The target is a Knr4/Smi1-like domain-containing protein from Alphaproteobacteria, possibly one domain of a longer chain. Its binding site spans helices, strands and loops, mixing hydrophobic side chains with acidic ones.

Target sequence: MTYEYLKQFIPGGSEVNDNWFLPLKSEEIVTAEQKLGVNFPSQLRSFYQEIGFGMLRSPEIPPAGYEFYNNNEILPPLVVAHFSKEIIRFRTETIEGPAECEDHWMSNATLEMLEPGDLPFFEIGDSSRFLIMRPASHDPNAVWTPSHIKIEDSFERFIWRLYYESPWFYDDIIEAHYNKSRLS

Starting binder, a 124-residue nanobody: EVQLVESGGGLVRAGGSLRLSCAASLRTYLLAFAKFGWFRQDPGKEREFVAAIYWGIGYTSYPDSVKGRFTISKDNARNAVYLQMNNLKPEDTAVYYCAVDNLLFKDLKERRYWGQGTQVTVSS

This is the structural model for those sequences.
Amino acid sequence: MTYEYLKQFIPGGSEVNDNWFLPLKSEEIVTAEQKLGVNFPSQLRSFYQEIGFGMLRSPEIPPAGYEFYNNNEILPPLVVAHFSKEIIRFRTETIEGPAECEDHWMSNATLEMLEPGDLPFFEIGDSSRFLIMRPASHDPNAVWTPSHIKIEDSFERFIWRLYYESPWFYDDIIEAHYNKSRLS
Amino acid sequence: EVQLVESGGGLVRAGGSLRLSCAASLRTYLLAFAKFGWFRQDPGKEREFVAAIYWGIGYTSYPDSVKGRFTISKDNARNAVYLQMNNLKPEDTAVYYCAVDNLLFKDLKERRYWGQGTQVTVSS
């Protein structure tokens, strides 16, 4: 059982400082895949089947500068399917919008890097940013930013690191990439 | 820029009902990616998750403590979300906050937009 260590948080509680997950029915997973036109990557699909969806959070007070990363969410499959389709619509339609006038939007350049079938499966803390998986790629179980920074080779390891190592380990990877880009 | 205004709080006897409203001044181009939530807070404690709705598809979620008693819903015409609270108990007494997340927000210093809160008091 790949995700056995998380079963203690099912059914989810309302405790602010604990991980919590809500189980899914197989019909919801299948319906989401039908809407997507592709299957979820195997490791994410197994997570939905074995655990469900919900929050990975630290019970400890985060250090200064990490307050925003304490409430990570694995999104429900129907929401992932909806967001995946809406991101492609948003990218492919001429939308007069935030990339030209607003500071609070993902850039058009980042949106153009998203491909049909990319899955925004994970909300980063309370920041309203996301990580993706790419079922059509050579690494369908790998975890990426929308700008194609690789966070982890495998969804299973990504989840394990969030629980056992750091609920914000992805931020160090993103920051290192940003700093390298500025130096080049 | 995002404004959330809660209303509908008040005093009610145990077993009673209240309906909270949250009017959002969110730009319409963001609604497809919006997640609205209700949270509640006792003095001296952290805010507790109560209900969420993903605006685009109407997907809802609840913790066990309120499941079956509370219902979150939306009104597309008014850009509003509601929390119908039935069979209220004294332990539901709290300040209730509306919140919105949006998947396309990029500003790490803005975690979630919050309303000012509305008091709900349930007497025995």

Residues are numbered sequentially along each chain, without an antibody numbering scheme. Every structure here, and every gain or loss in binding, is a computational estimate rather than a measurement. Each step makes substitutions in the binder, starting from the best design so far, and is compared with that design.

## Step 1: Positions 104 and 108

Q: What would you expect L104I and L108R to do to predicted binding?

A: They strengthen it, and both are kept. In CDR3, Ile104 retains leucine's contact with target Phe90 and trades Phe130 for Met106, so a differently branched hydrophobic side chain appears to fit. Binder position 108 has no steady contact before or after. The contacts do not settle which substitution helps.

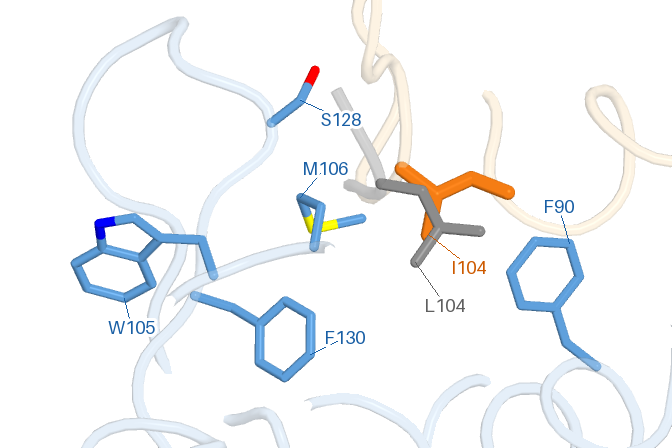
L104I near target Phe90, Met106 and Phe130, with the old side chain gray, the new one orange and target residues blue. These views use one predicted model apiece and draw its polar contacts as dashes; the text counts only contacts that most of the models share.

## Step 2: Positions 54 and 56

Q: True or false: predicted binding stays about the same with Y54P and G56D?

A: False; it is far worse, with no reliable binding pose. In CDR2, Tyr54 hydrogen-bonds to target Glu73 and rests against Leu75, Pro76, Val79 and Phe83. Proline offers neither its hydroxyl nor its broad ring. Binder Gly56 only grazes target His82.

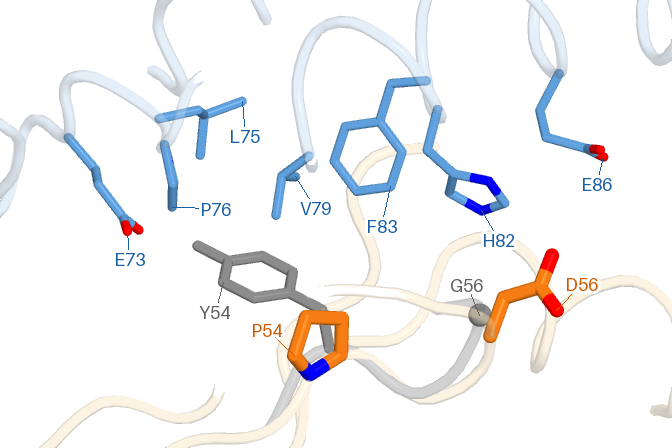
Y54P and G56D, overlaid on the earlier pose near target Glu73 and His82.

## Step 3: Positions 54 and 56

Q: Is the target predicted to be bound less tightly after Y54D and G56Q?

A: Yes, far less tightly, and the binder cannot be placed with confidence. Asp54 would bring a negative charge toward target Glu73 and its greasy neighbors, a plausible mismatch. Losing the binder's flexible Gly56 may also matter.

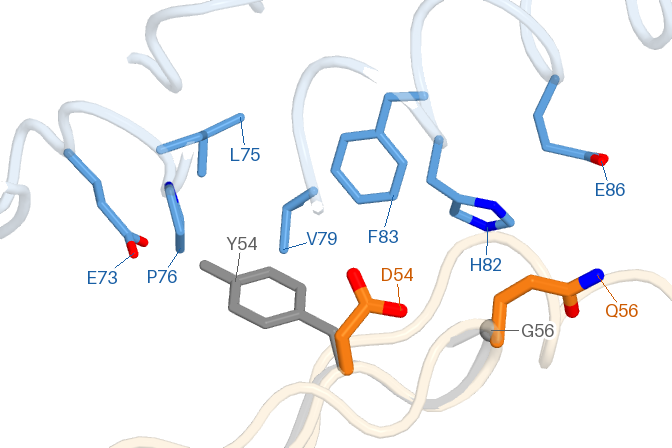
Y54D and G56Q, overlaid on the earlier pose near target Glu73, Val79 and His82.

## Step 4: Positions 61 and 103

Q: Are S61G and L103S likely to hurt the modelled interaction?

A: Yes, severely; no dependable pose emerges. Binder Ser61 touches target Phe53, while binder Leu103 lies against target Phe83 and Phe130. Both replacements are smaller and probably leave aromatic surface uncovered.

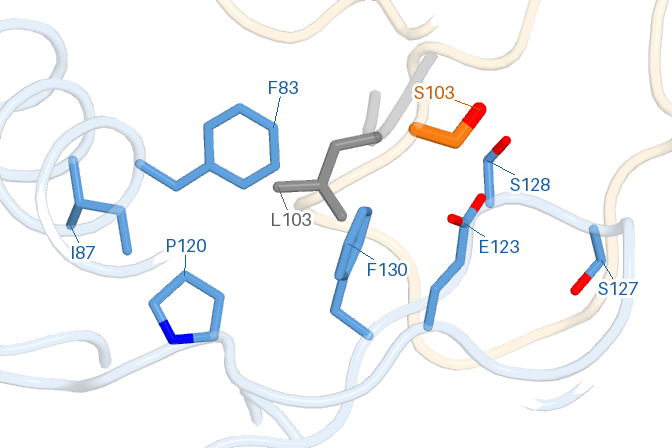
L103S near target Phe83 and Phe130.

## Step 5: Positions 103 and 104

Q: Any predicted binding benefit from L103N and I104L?

A: None; the pair is a large liability, leaving the pose unresolved. Binder Leu104 already works in the starting design, so suspicion falls on Asn103, whose polar amide would replace leucine against target Phe83 and Phe130.

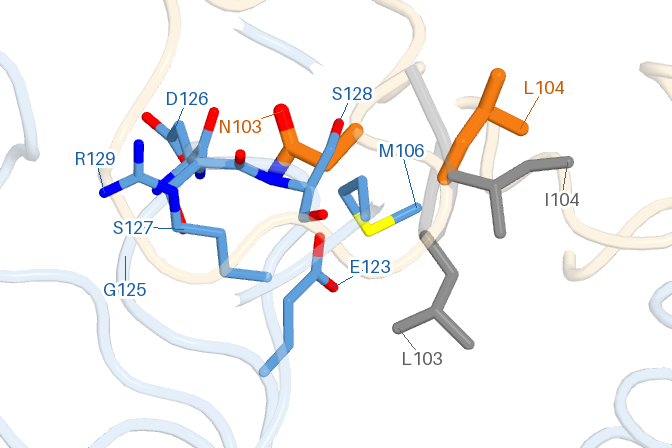
L103N and I104L, overlaid on the earlier pose near target Met106, Glu123 and Ser128.

## Step 6: Positions 104 and 111

Q: How would you expect I104R and R111P to affect predicted binding?

A: They weaken it, and the pose shifts. Binder Arg104 leaves target Phe90 and Met106 for Trp105 and a backbone hydrogen bond with Ser128. Binder Pro111 loses arginine's contact with target Phe68. New hydrogen bonds from binder Asp107 to target Arg129 and Tyr178 apparently do not make up for the lost packing.

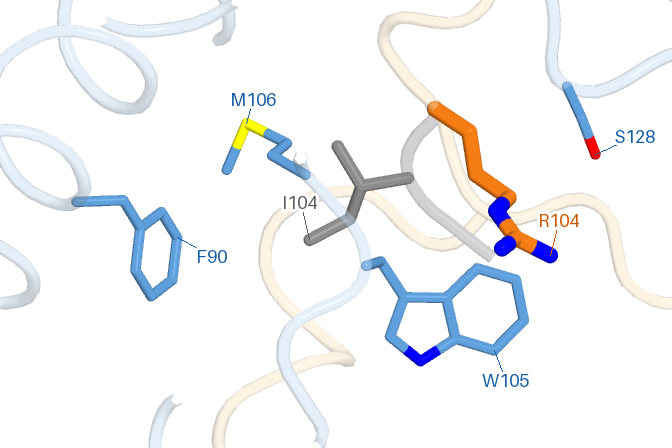
I104R near target Phe90, Trp105 and Ser128.

## Step 7: Positions 54 and 107

Q: True or false: Y54K and D107L leave predicted binding about equal?

A: False; it falls sharply, and no trustworthy pose remains. Binder Lys54 could in principle pair with target Glu73, but lacks a ring to cover the hydrophobic patch nearby. Binder Asp107 has no steady contact to lose, making position 54 the likelier cause.

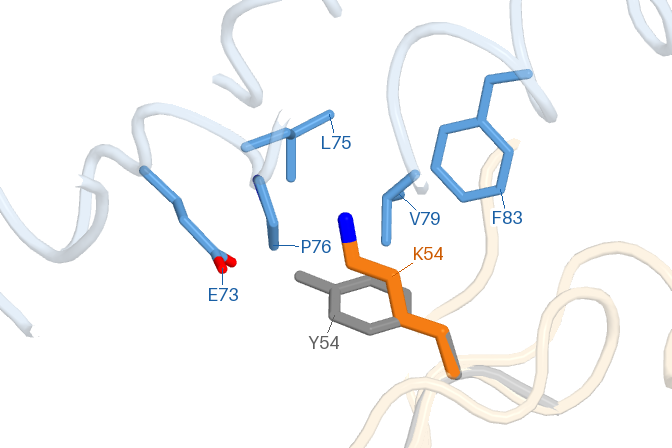
Y54K, overlaid on the earlier pose near target Glu73, Leu75 and Phe83.

## Step 8: Positions 32 and 106

Q: Does the modelled grip loosen after A32N and K106R?

A: No, it tightens, and both carry forward. In CDR1, Asn32 keeps alanine's backbone hydrogen bond to target His82, and adds packing and a hydrogen bond with Glu86. Binder Arg106, like the lysine before it, only brushes the target loop around Cys101. The new bond is a plausible explanation, though neither substitution is tested alone.

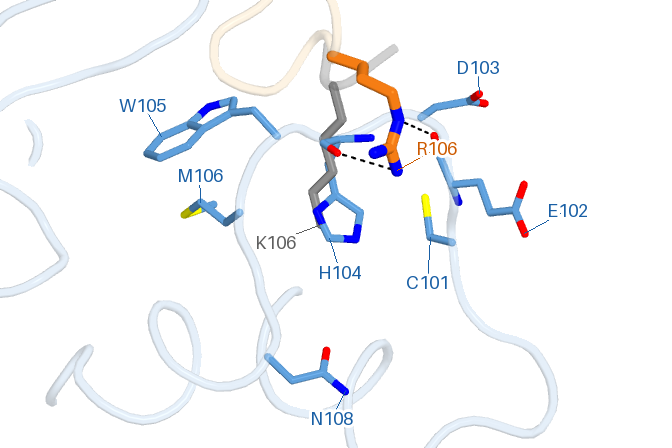
K106R near target Cys101, Asp103 and Trp105.

## Step 9: Positions 27 and 59

Q: Would R27K and Y59T harm the predicted interaction?

A: Yes, greatly, and the binder adopts a different pose. Binder Arg27 forms a salt bridge with target Asp103. Binder Tyr59 hydrogen-bonds to target Glu28 and lies against Phe53, Pro76, Leu78 and Val79. Neither replacement holds a steady contact, and threonine is probably too short to span that patch.

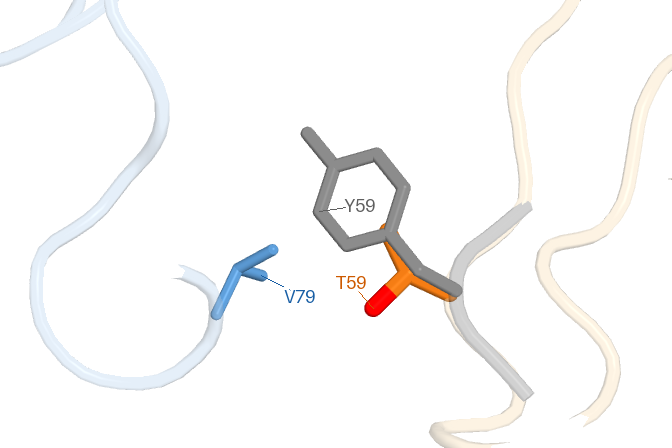
Y59T near target Val79, with the old binder overlaid on the new pose.

## Step 10: Positions 33 and 59

Q: Any computed gain in binding from F33I and Y59F?

A: None; there is a large loss, with a shifted pose. Binder Phe33 touches target Phe83, Glu86, Ile87 and Phe90, whereas Ile33 reaches only Phe90. Binder Phe59 retains some packing but loses target Leu78 and, lacking a hydroxyl, the bond to Glu28. Either seemingly conservative swap could be costly.

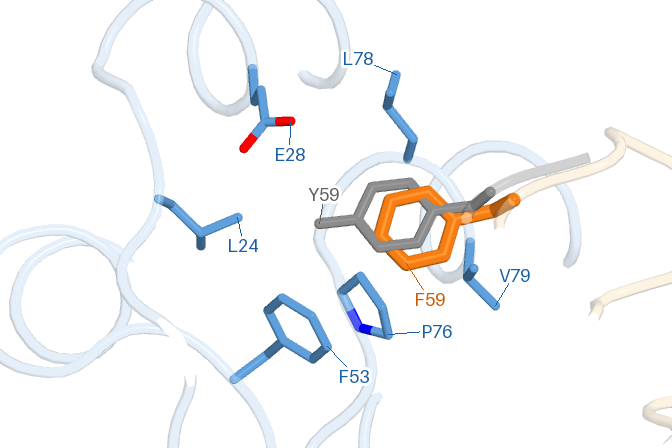
Y59F near target Glu28, Phe53 and Val79.

## Step 11: Positions 54 and 106

Q: What do you expect Y54H and R106I to do to modelled binding?

A: They weaken it drastically, leaving no convincing pose. Histidine is aromatic, but shorter and more polar than binder Tyr54, and may not reach target Glu73 while covering Leu75 and Val79. Binder Arg106 gives up only glancing contacts.

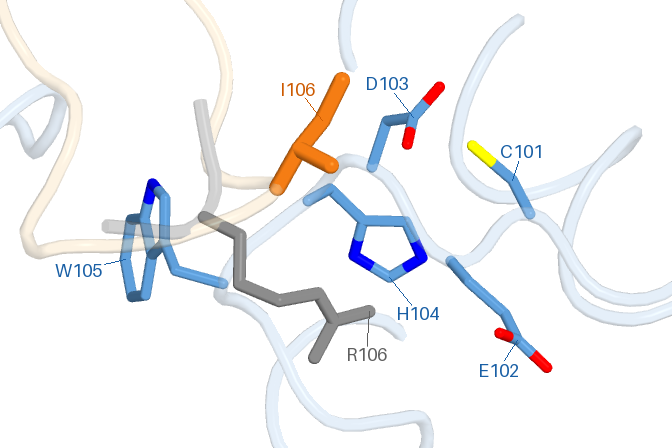
R106I, overlaid on the earlier pose near target Cys101, Asp103 and Trp105.

## Step 12: Positions 103 and 106

Q: True or false: with L103I and R106S, predicted binding is about unchanged?

A: False; it is worse. Binder Ile103 keeps target Phe83 but exchanges Pro120 and Phe130 for Glu123. Binder Ser106 hydrogen-bonds to the backbone of target Trp105, while binder Asn32 stops packing against target Glu86. These mixed changes do not single out a cause.

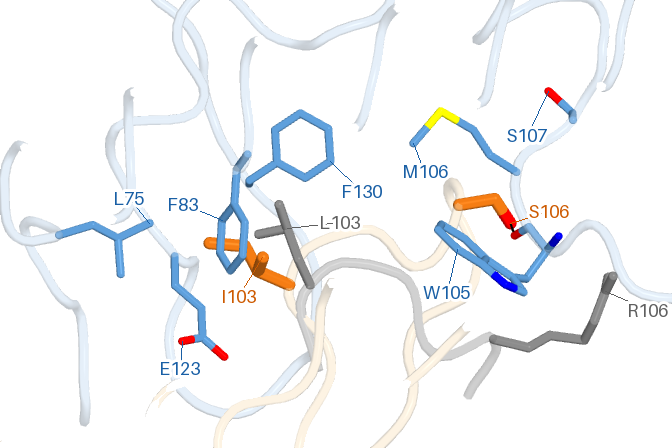
L103I and R106S near target Phe83, Trp105 and Glu123.

## Step 13: Positions 59 and 110

Q: Is predicted binding less tight after Y59G and E110D?

A: Yes, by a wide margin, with no settled pose. Glycine removes the whole side chain of binder Tyr59, which links target Glu28 to the patch around Phe53. Binder Glu110 has no steady contact, so the missing tyrosine is the likelier cause.

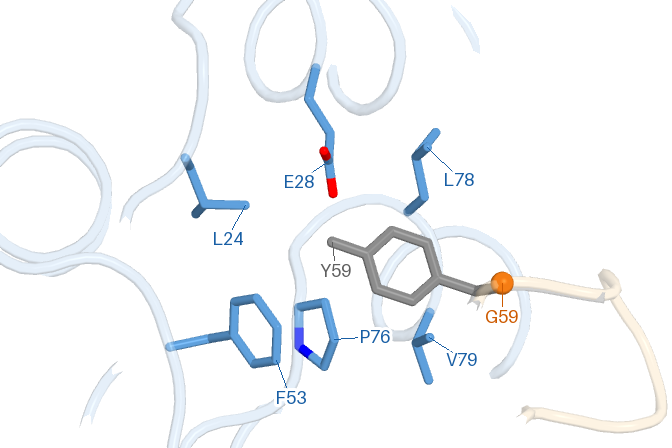
Y59G, overlaid on the earlier pose near target Glu28, Phe53 and Leu78.

## Step 14: Positions 103 and 112

Q: Are L103I and R112D likely to hurt the computed interaction?

A: No, they help, and both are kept. Binder Ile103 again touches target Phe83 and Glu123. Binder Asp112 gives up arginine's salt bridge with target Asp126 and just grazes Tyr69. The pose shifts, however, drawing in the binder's framework: Phe39 meets target Phe68, and Phe49 forms a backbone hydrogen bond with target Ser14. Since L103I also appears in the weaker step 12 variant, its partner substitution seems to decide the outcome.

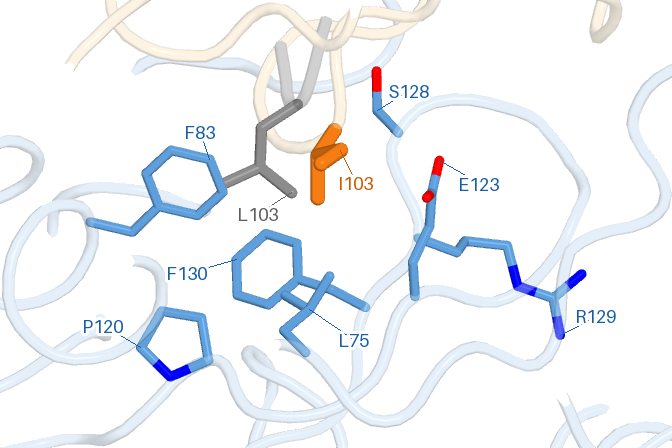
L103I near target Phe83, Glu123 and Phe130.

## Step 15: Positions 58 and 101

Q: Any benefit to predicted binding from G58S and D101K?

A: Yes, and both carry forward. Binder Asp101 sits close to the like-charged target Glu123. Lys101 instead forms a salt bridge with it, and also packs against target Phe68 and hydrogen-bonds to its backbone. Binder Phe105 gains contact with target Pro98. Binder position 58 makes no steady contact either way, so turning repulsion into attraction probably explains the gain.

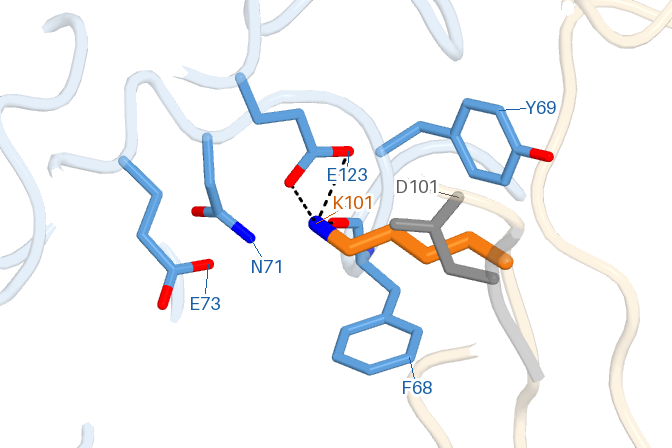
D101K near target Phe68 and Glu123.

## Step 16: Positions 103 and 105

Q: What would you expect of predicted binding after I103T and F105N?

A: It weakens. Binder Thr103 keeps target Phe83 and Glu123 and adds Leu75. Binder Asn105, however, loses phenylalanine's packing on target Phe90 and Pro98, and only skims Met106 and Ser128. Binder Asn32 also loses its bond to target His82. Reduced hydrophobic cover is a reasonable explanation.

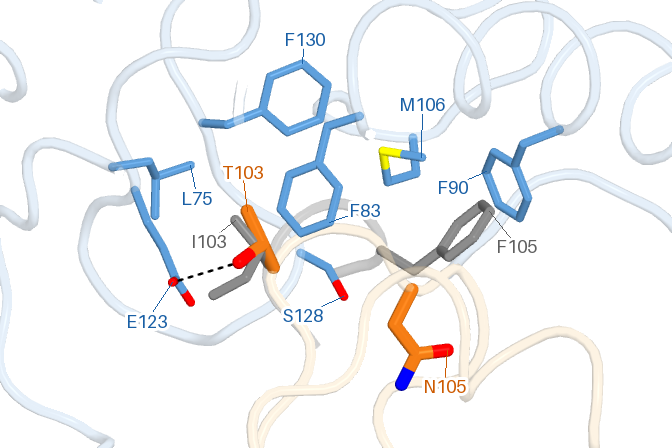
I103T and F105N near target Phe83, Phe90 and Glu123.

## Step 17: Positions 36 and 61

Q: True or false: F36Y and S61G make little difference to predicted binding?

A: False; it gets worse. Binder Tyr36 loses a faint contact with target Phe68, and binder Gly61 no longer touches target Phe53. The pose shifts, breaking hydrogen bonds to target His82 and Ser14. These small contacts may help seat the binder.

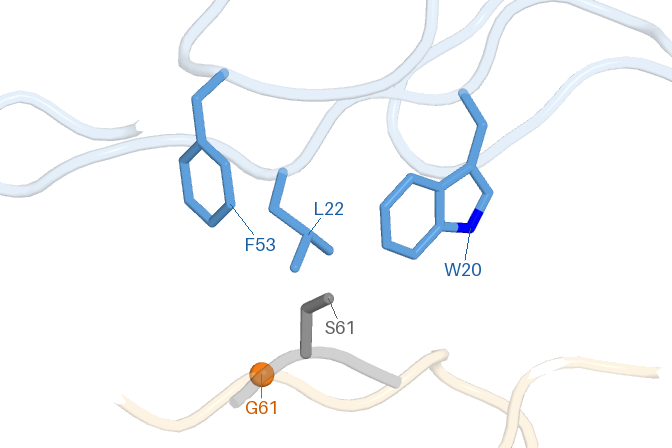
S61G near target Trp20, Leu22 and Phe53.

## Step 18: Positions 54 and 111

Q: Is the target held less tightly in the model after Y54R and R111W?

A: Yes, much less, and no credible pose is found. Like lysine, binder Arg54 offers a charge for target Glu73 but probably cannot match tyrosine's fit against Leu75, Pro76 and Val79. Bulky Trp111 may also disturb the binder's contact with target Tyr66.

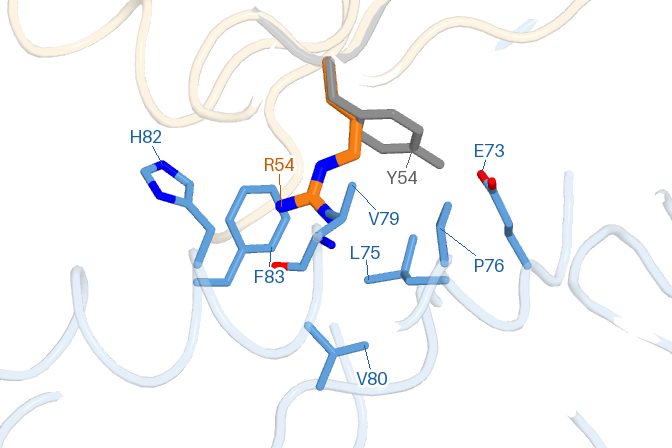
Y54R, overlaid on the earlier pose near target Glu73, Leu75 and Val79.

## The final design

The overall best is the step 15 design, carrying A32N, G58S, D101K, L103I, L104I, K106R, L108R and R112D. It is predicted to bind far better than the start, with a confidently modelled interface.

Final sequence: EVQLVESGGGLVRAGGSLRLSCAASLRTYLLNFAKFGWFRQDPGKEREFVAAIYWGISYTSYPDSVKGRFTISKDNARNAVYLQMNNLKPEDTAVYYCAVKNIIFRDRKERDYWGQGTQVTVSS

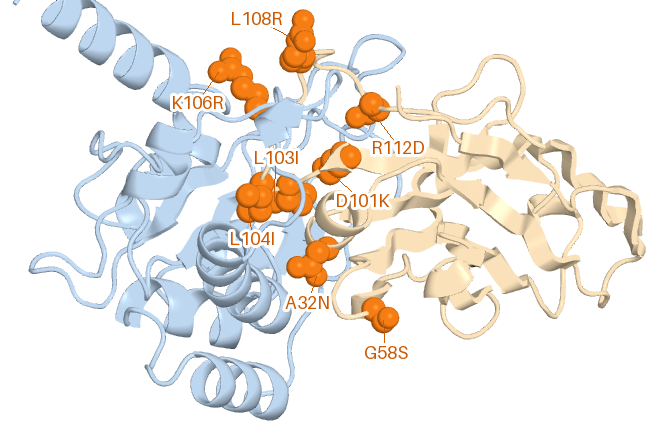
The final complex, with the target pale blue, the binder pale orange and side chains that differ from the start shown as orange spheres.

## What this target wants

The predictions favor tyrosines at binder positions 54 and 59, with rings covering the target surface around Pro76 and Val79 and hydroxyls reaching Glu73 and Glu28. Every variant replacing either fares far worse, although each carries a second substitution.

They also favor hydrophobic cover for target Phe83, Ile87, Phe90 and Phe130, supplied by binder Phe33, Phe105 and leucine or isoleucine at 103 and 104. Nearby acidic residues suit complementary partners: binder Lys101 for target Glu123, and binder Asn32 for target Glu86. Binder Asp112 accompanies a pose that engages more framework, and in the final design it hydrogen-bonds to the target backbone at Gly65 and Glu67 through Tyr69.

The predictions argue against polar or charged residues at binder positions 103 to 105, a negative charge at 101, glycine at 61, and above all the loss of either anchoring tyrosine.